Antibody recognition of an Actinomycetota thioredoxin family protein

The target was a thioredoxin family protein from Actinomycetota, possibly a single domain of it: MGRFGATQAPRVVLYKAEGCHLCGRAKAQLAELRDELGFELVEIAIDSDPELESRYRELIPVVEIDGERVCTYYVQPEPFRRKLAAAQAAAETTGL

The starting antibody Fv, numbered sequentially along each chain, was: VH: EVQLVESGGGLVQPGGSLRLSCAASEFSSKHSLWSWVRQAPGKGLEWVSVIINAEEIYYADSVKGRFTISRDNSKNTLYLQMNSLRAEDTGVYYCARLDYNYTEYWGQGTLVTVSS VL: DIQMTQSPSSLSASVGDRVTITCQASQDIGKGLNWYQQKPGKAPKLLIFDAYNLQTGVPSRFSASGSGTDFTFTISSLQPEDIATYYCHQDYLILQTFGQGTRLEIK

Co-folded model of the target and the binder:
């Protein structure tokens, strides 16, 4: 019973845009990390959304875990693993 | 096309200081992955430092604690403050900028000579 | 730190030859490997990025392959203007490193 059943895997979002080669590298890195660590990876193109353009255009690629920004430009695998583990632990603590 | 121009190189004694500048000719973007790369005479390329989004700064171990990278957005200029210079810091110093589409711009380099 | 070991250190070849340079990373760097050309007295020029991608304006005789730890750079038919030193470079981690370089000469 415990914490079981209320917790979902952390949601990792990659904000990207057309013509962004660093976004392509970030996607590949996150896909490998997802296969290793088991999280949901969501890609969001900012092109055509004025609010996302304003917020992210000058920072892409942007990676967020559960809405918190964890890196821009480069995915750093070890810091990412630590931040993902912290997000997983936080979900367990709330009993979800 | 963005042009990068380094300046501030010269002859300096060991233990001295020097400040390098890198001015961008067309920069008005907040794209901000900027690097310093150096090359000792007759040797290979060595990455020195990077500044990302004006907030993330990293240094090669060989220069950490002695060199400081910074930028002035109002002047579109990147700086490298070099303190406690050593003979092994001698070389050509390039500034470079990387955009997210992997378009890369390099300056012509400026020579730093650290010698008694 | 990720160490990049480039082979050979120098190479002589004839115009029209196929030239191959290798680069080995001390740990898995995925596709975060780039290839630079540097001619004497000039800044380095990015030829190939992210292991495979040819930079705009770079002739198609240049190519590269690899992922993980072992990478290969190829000139399919050497031209006189290809005399340069070639470097591999990793930016998989933020603490970037270059290989020691391969000096290419025409016989």
């Amino acid at each position: 019973m415990g914490r079981f059943g209320a917790t979902q895997a952390p949601r990792v979002v990659l904000y990207k845009a057309e013509g962004c080669h660093l976004c392509g590298r970030a996607k590949a890195q996150l896909a490998e990390l997802r296969d290793e660590l088991g999280f949901e990876l969501v890609e969001i193109a900012i092109d055509s959304d004025p609010e996302l353009e304003s917020r992210y255009r000058e920072l892409i690629p942007v990676v967020e875990i559960d809405g918190e920004r964890v890196c821009t430009y480069y995915v750093q695998p070890e810091p990412f693993r630590r931040k993902l583990a912290a997000a997983q632990a936080a979900a367990e603590t709330t009993g979800l | 096309e963005v042009q990068l121009v380094e300046s501030g190189g010269g002859l300096v004694q060991p233990g001295g200081s020097l400040r390098l500048s890198c001015a961008a000719s067309e920069f008005s973007s907040k794209h901000s992955l900027w690097s310093w790369v150096r090359q000792a005479p007759g040797k290979g390329l060595e990455w020195v430092s990077v500044i990302i989004n004006a907030e993330e700064i990293y240094y090669a171990d060989s220069v950490k604690g002695r060199f400081t990278i910074s930028r002035d957005n109002s002047k579109n200029t990147l700086y490298l403050q070099m303190n406690s210079l050593r003979a092994e810091d001698t070389g050509v110093y390039y500034c470079a900028r990387l955009d997210y589409n992997y378009t890369e711009y390099w300056g012509q380099g400026t020579l730093v000579t650290v010698s008694s | 730190d990720i160490q990049m070991t480039q082979s050979p250190s120098s190479l002589s070849a004839s115009v029209g030859d196929r030239v191959t340079i290798t680069c080995q990373a001390s740990q898995d760097i995925g596709k975060g490997l780039n290839w630079y050309q540097q001619k004497p007295g000039k800044a380095p020029k990015l030829l190939i990025f992210d292991a495979y991608n040819l930079q705009t304006g770079v002739p198609s005789r240049f190519s590269a392959s690899g992922s993980g730890t072992d990478f290969t750079f190829t000139i399919s038919s050497l031209q006189p203007e290809d005399i340069a030193t070639y470097y591999c470079h990793q930016d998989y981690l933020i603490l970037q490193t270059f290989g020691q370089g391969t000096r290419l000469e025409i016989k």

All structures and effects on binding described here were estimates from a prediction model, not measurements.

The first trial combined heavy H31Y in CDR-H1 with heavy N101Y in CDR-H3. Against the target, the variant was predicted to perform better than the starting design, and both swaps were kept. Heavy N101 had only grazed target G19 and H21, whereas the tyrosine packed against G19, where the lack of a side chain leaves room for a ring. Heavy residue 31 merely brushed target E58 before and after. The contacts pointed to position 101, but neither swap was tested alone.

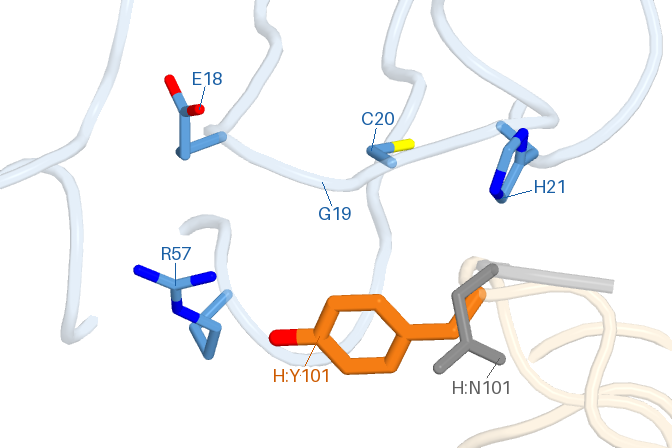
Heavy N101Y near target G19, C20 and H21, with the old side chain in gray, the new in orange and target residues in blue. Dashes in these pictures mark polar contacts in a single prediction; the description keeps to bonds found in a majority of the models.

Heavy L33P and light L93G, placed together in the best design so far, seemed unfavorable to predicted binding and were dropped. The proline still lay against target Y73 and Y74, but the glycine gave up light L93's packing on target P77. Heavy I52 shifted from target Y73 to Y74, heavy N53 left target L59, and heavy E55 lost its salt bridge to target R69. Either swap could have altered a loop's shape.

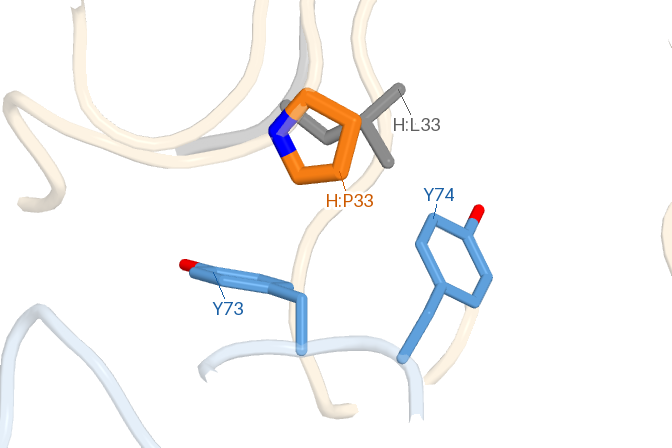
Heavy L33P beside target Y73 and Y74.

The next trial evaluated heavy Y100Q. This binder was predicted to bind about as strongly as the best design so far, and the tyrosine stayed. Glutamine preserved the backbone hydrogen bonds to target H21 and L22 and the packing on C20 and I60, while its amide reached target Y73 and the backbone of R57. An aromatic ring was apparently not essential here.

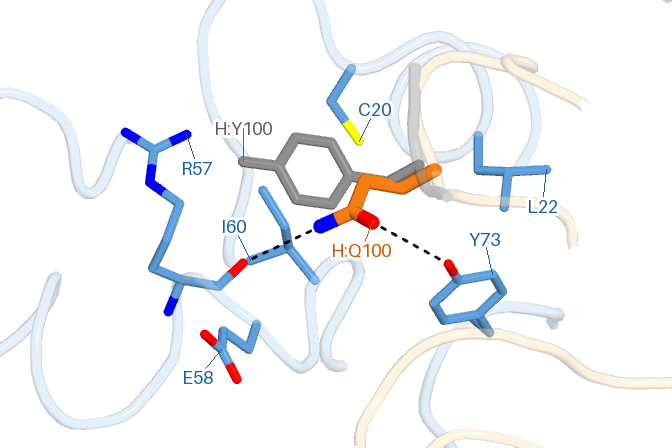
Heavy Y100Q among target C20, L22, R57, I60 and Y73.

With heavy Y101T and light D91E, the binder was predicted to hold the target less firmly, and the pair was discarded. Threonine barely reached target G19, where tyrosine had packed. In CDR-L3, the glutamate retained its contacts with target Y74 but lost the aspartate's salt bridge to target R25. The charge was unchanged, so the longer side chain may have misplaced the carboxylate.

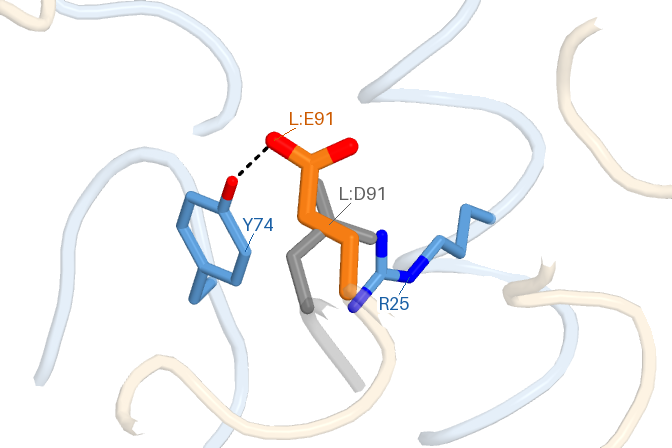
Light D91E beside target R25 and Y74.

The variant carrying heavy Y101N and heavy Y102H was predicted to perform far worse than the best design so far and was set aside. Returning to asparagine removed the packing on target G19. Histidine still touched target L22 but lacked the tyrosine's hydrogen bond to target R25. Heavy Y100 also lost its backbone bonds to target H21 and L22, suggesting that its neighbors had helped to seat the loop.

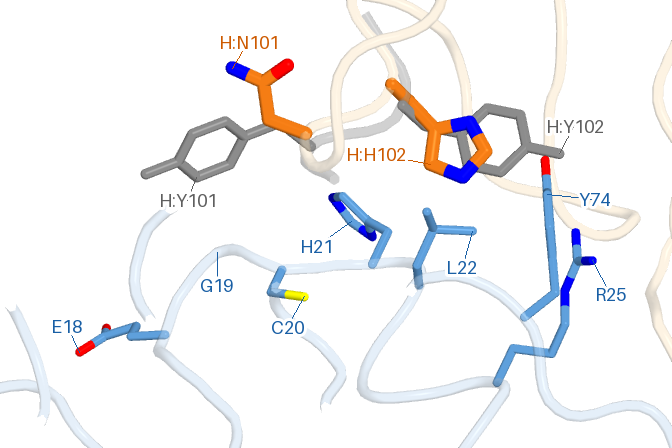
Heavy Y101N and Y102H near target G19, H21, L22 and R25.

Light Y92P appeared unfavorable to binding in the model and was not kept. The tyrosine had rested on target Q29 and P77, while proline offered only a backbone hydrogen bond to target Q76. Adjacent light D91 also stopped packing on target Y74. One plausible reading was that a polar bond could not replace the surface covered by the ring.

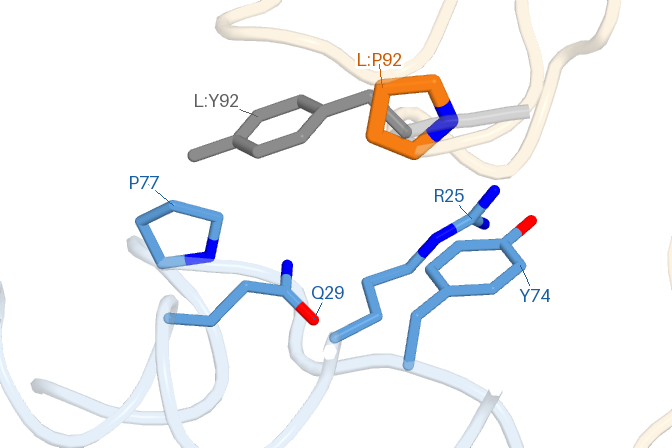
Light Y92P near target Q29, Y74 and P77.

Heavy H31Y's tyrosine was then changed again, in a trial pairing heavy Y31R with light I94Q. This binder was expected to bind far more weakly than the best design so far and was rejected. It could not be placed on the target with confidence, so its contacts were unknown. Heavy Y31 had barely met target E58, whereas light I94 had packed on target Y74 and Q76. Losing that hydrophobic contact was a possible cause, though the arginine could not be excluded.

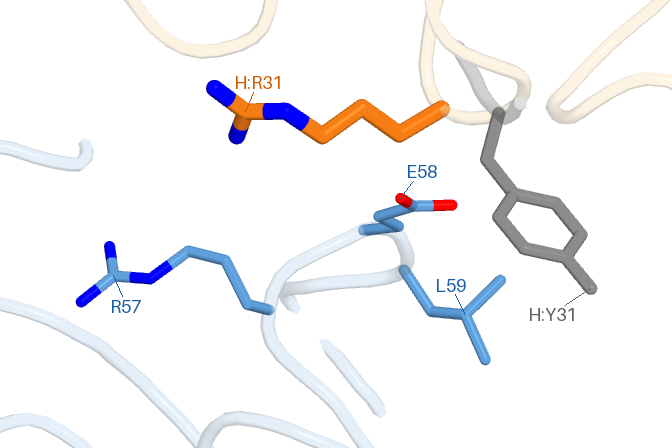
Heavy Y31R near target R57, E58 and L59.

With heavy I52Y and light L93T, the modelled hold on the target was far less firm, and neither swap was retained. Again no reliable pose emerged. Heavy I52 in CDR-H2 had packed on target Y73, and light L93 on target P77. A tyrosine might have crowded the first site, and threonine offered less nonpolar surface at the second.

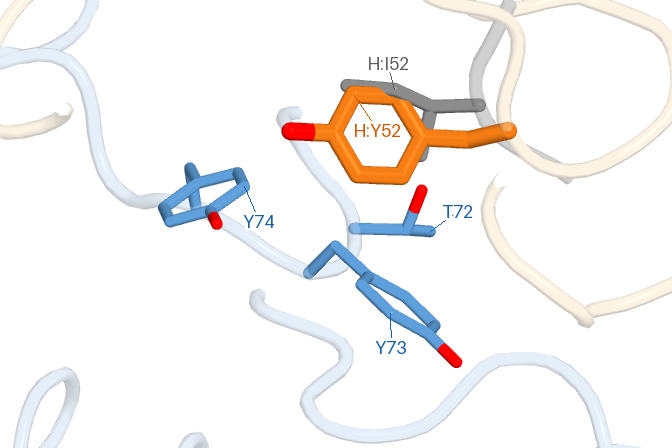
Heavy I52Y near target T72, Y73 and Y74, with the variant laid onto the earlier design's pose.

The heavy D99Y variant was predicted to perform far worse against the target and was abandoned. Its binding position was also uncertain. The aspartate had only skimmed target L22 and Y73, so direct contacts did not explain the loss. It may have supported the shape of CDR-H3, or occupied a space too small for tyrosine.

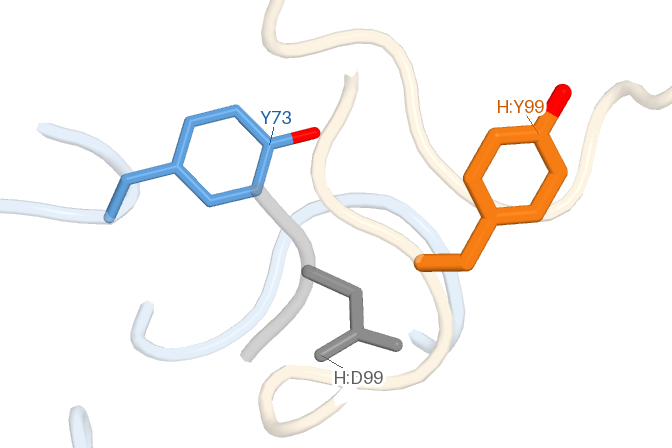
Heavy D99Y near target Y73.

Heavy S29R and heavy S32G, both in CDR-H1, seemed favorable to predicted binding and entered the best design so far. Heavy S29 had formed a hydrogen bond with target E58, yet the arginine hardly touched that residue. Heavy residue 32 remained in marginal contact with target Y73, and light Y92 lost its packing on target Q29. These contacts did not account for the gain. Long-range charge attraction or a more flexible loop might have contributed.

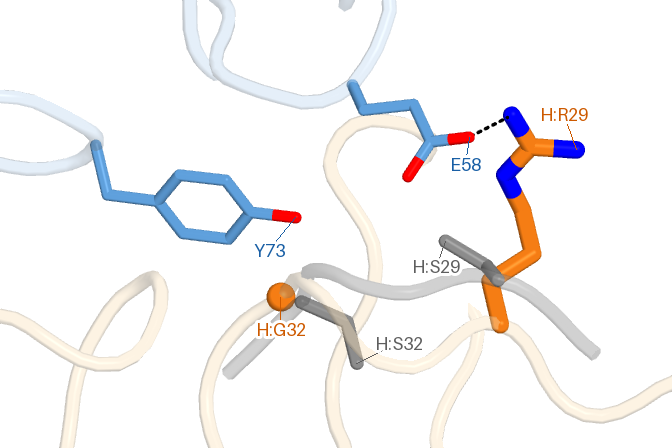
Heavy S29R and S32G near target E58 and Y73.

Heavy E55V and heavy Y100D were evaluated next. The binder was computed to bind more weakly than the best design so far, and both were dropped. Valine lost the salt bridge to target R69. Aspartate kept the backbone bonds to target H21 and L22 but shed the tyrosine's packing on C20, L22, I60 and Y73 and its hydrogen bond to R57. New contacts from heavy R29 to target E58, I60 and Y73 evidently did not compensate. Unlike glutamine, aspartate may have been too short or too charged for this largely nonpolar site.

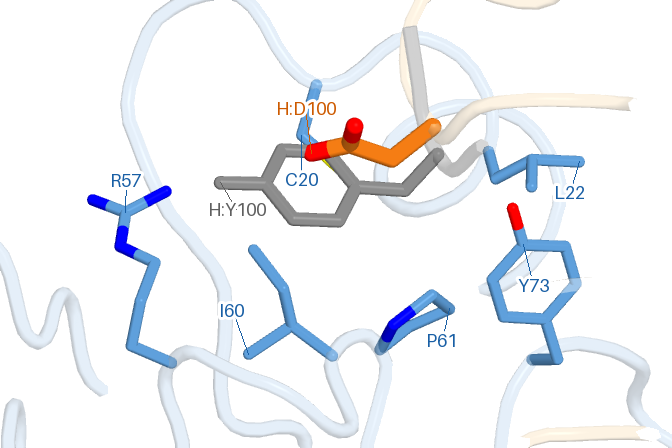
Heavy Y100D among target C20, L22, R57, I60 and Y73.

With light G32Y in CDR-L1, the binder was predicted to hold the target more firmly, and the swap was carried forward. Glycine had scarcely touched target R25, whereas tyrosine packed against both R25 and Q29 on the target helix. The ring probably filled vacant space along these long side chains. As a lone swap, it could be credited with the gain.

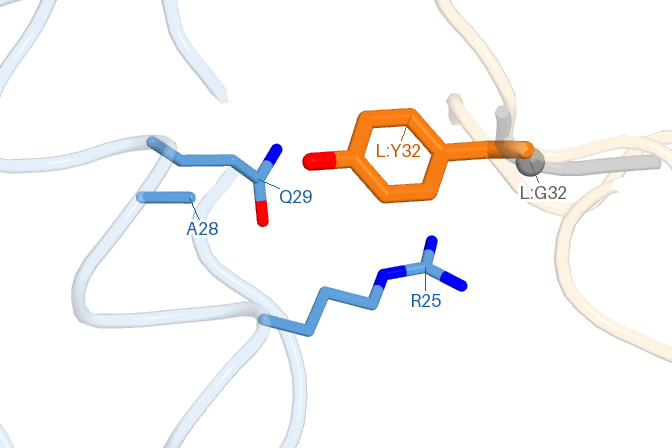
Light G32Y beside target R25, A28 and Q29.

Against the target, the light Y52D variant was predicted to perform on par with the best design so far and was not adopted. Neither residue at this CDR-L2 position made a lasting contact with the target, which probably explained why such a different side chain mattered so little.

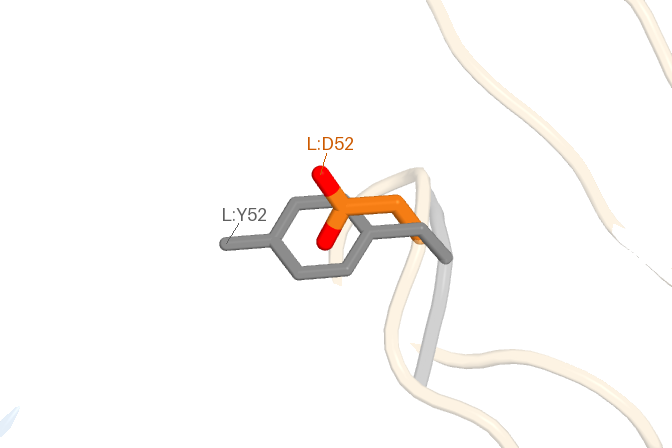
Light Y52D, with no target residue close enough to be drawn.

Light N53Y and light L93I together seemed inconsequential for predicted binding and were left out. The tyrosine packed on target H21, which asparagine had only grazed, while leucine and isoleucine alike just brushed target Q76. An added aromatic contact thus did not guarantee a gain.

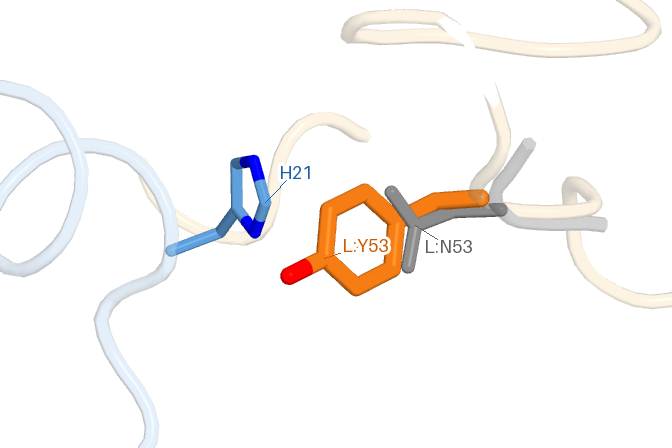
Light N53Y beside target H21.

Heavy Y100Q was evaluated again in the updated design. The binder was once more expected to bind about as strongly as the best design so far, and tyrosine was retained. Glutamine kept the backbone bonds to target H21 and L22 and the packing on C20, but lost the packing on L22 and I60 and the bond to R57. Its side-chain hydrogen bond to target Y73, and new packing of heavy Y101 on target C20, may have made up the difference.

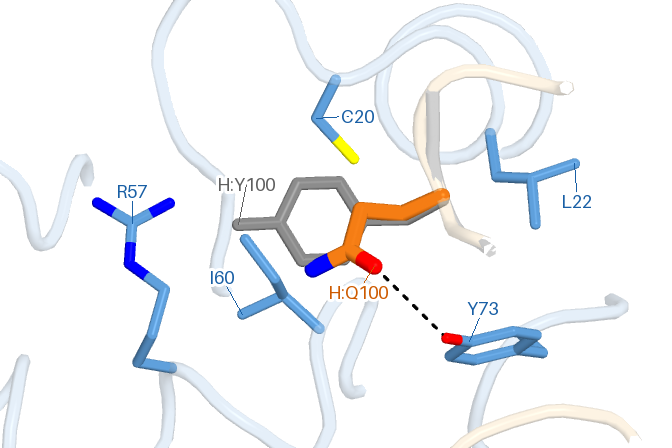
Heavy Y100Q in the updated design, among target C20, L22, R57, I60 and Y73.

The best design overall carried heavy S29R, H31Y, S32G and N101Y with light G32Y. It had a confidently modelled interface and was predicted to bind far better than the start. Its sequence was: VH: EVQLVESGGGLVQPGGSLRLSCAASEFSRKYGLWSWVRQAPGKGLEWVSVIINAEEIYYADSVKGRFTISRDNSKNTLYLQMNSLRAEDTGVYYCARLDYYYTEYWGQGTLVTVSS VL: DIQMTQSPSSLSASVGDRVTITCQASQDIGKYLNWYQQKPGKAPKLLIFDAYNLQTGVPSRFSASGSGTDFTFTISSLQPEDIATYYCHQDYLILQTFGQGTRLEIK

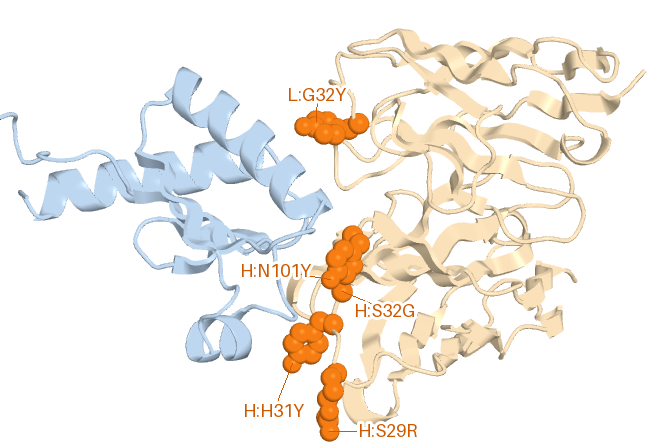
The final complex, with the target in pale blue, the binder in pale orange and side chains that differ from the start as orange spheres.

Taken together, the predictions favored a CDR-H3 whose backbone bonded to target H21 and L22, with tyrosine or glutamine at heavy 100 and tyrosines at heavy 101 and 102 covering target G19, H21 and L22. Around target R25 they favored aspartates at light 50 and 91 for salt bridges and a tyrosine at light 32 for packing. Target Y73 and Y74 suited aliphatic side chains at heavy 33, heavy 52 and light 94, while light Y92 covered target P77 and heavy E55 paired with target R69.

The clearest things to avoid were tyrosine in place of heavy D99 and proline in place of light Y92. Evidence from paired swaps, which was less certain, also argued against smaller residues at heavy 101 and 102, aspartate at heavy 100, a longer acid at light 91, a bulky ring at heavy 52 and a polar side chain at light 94.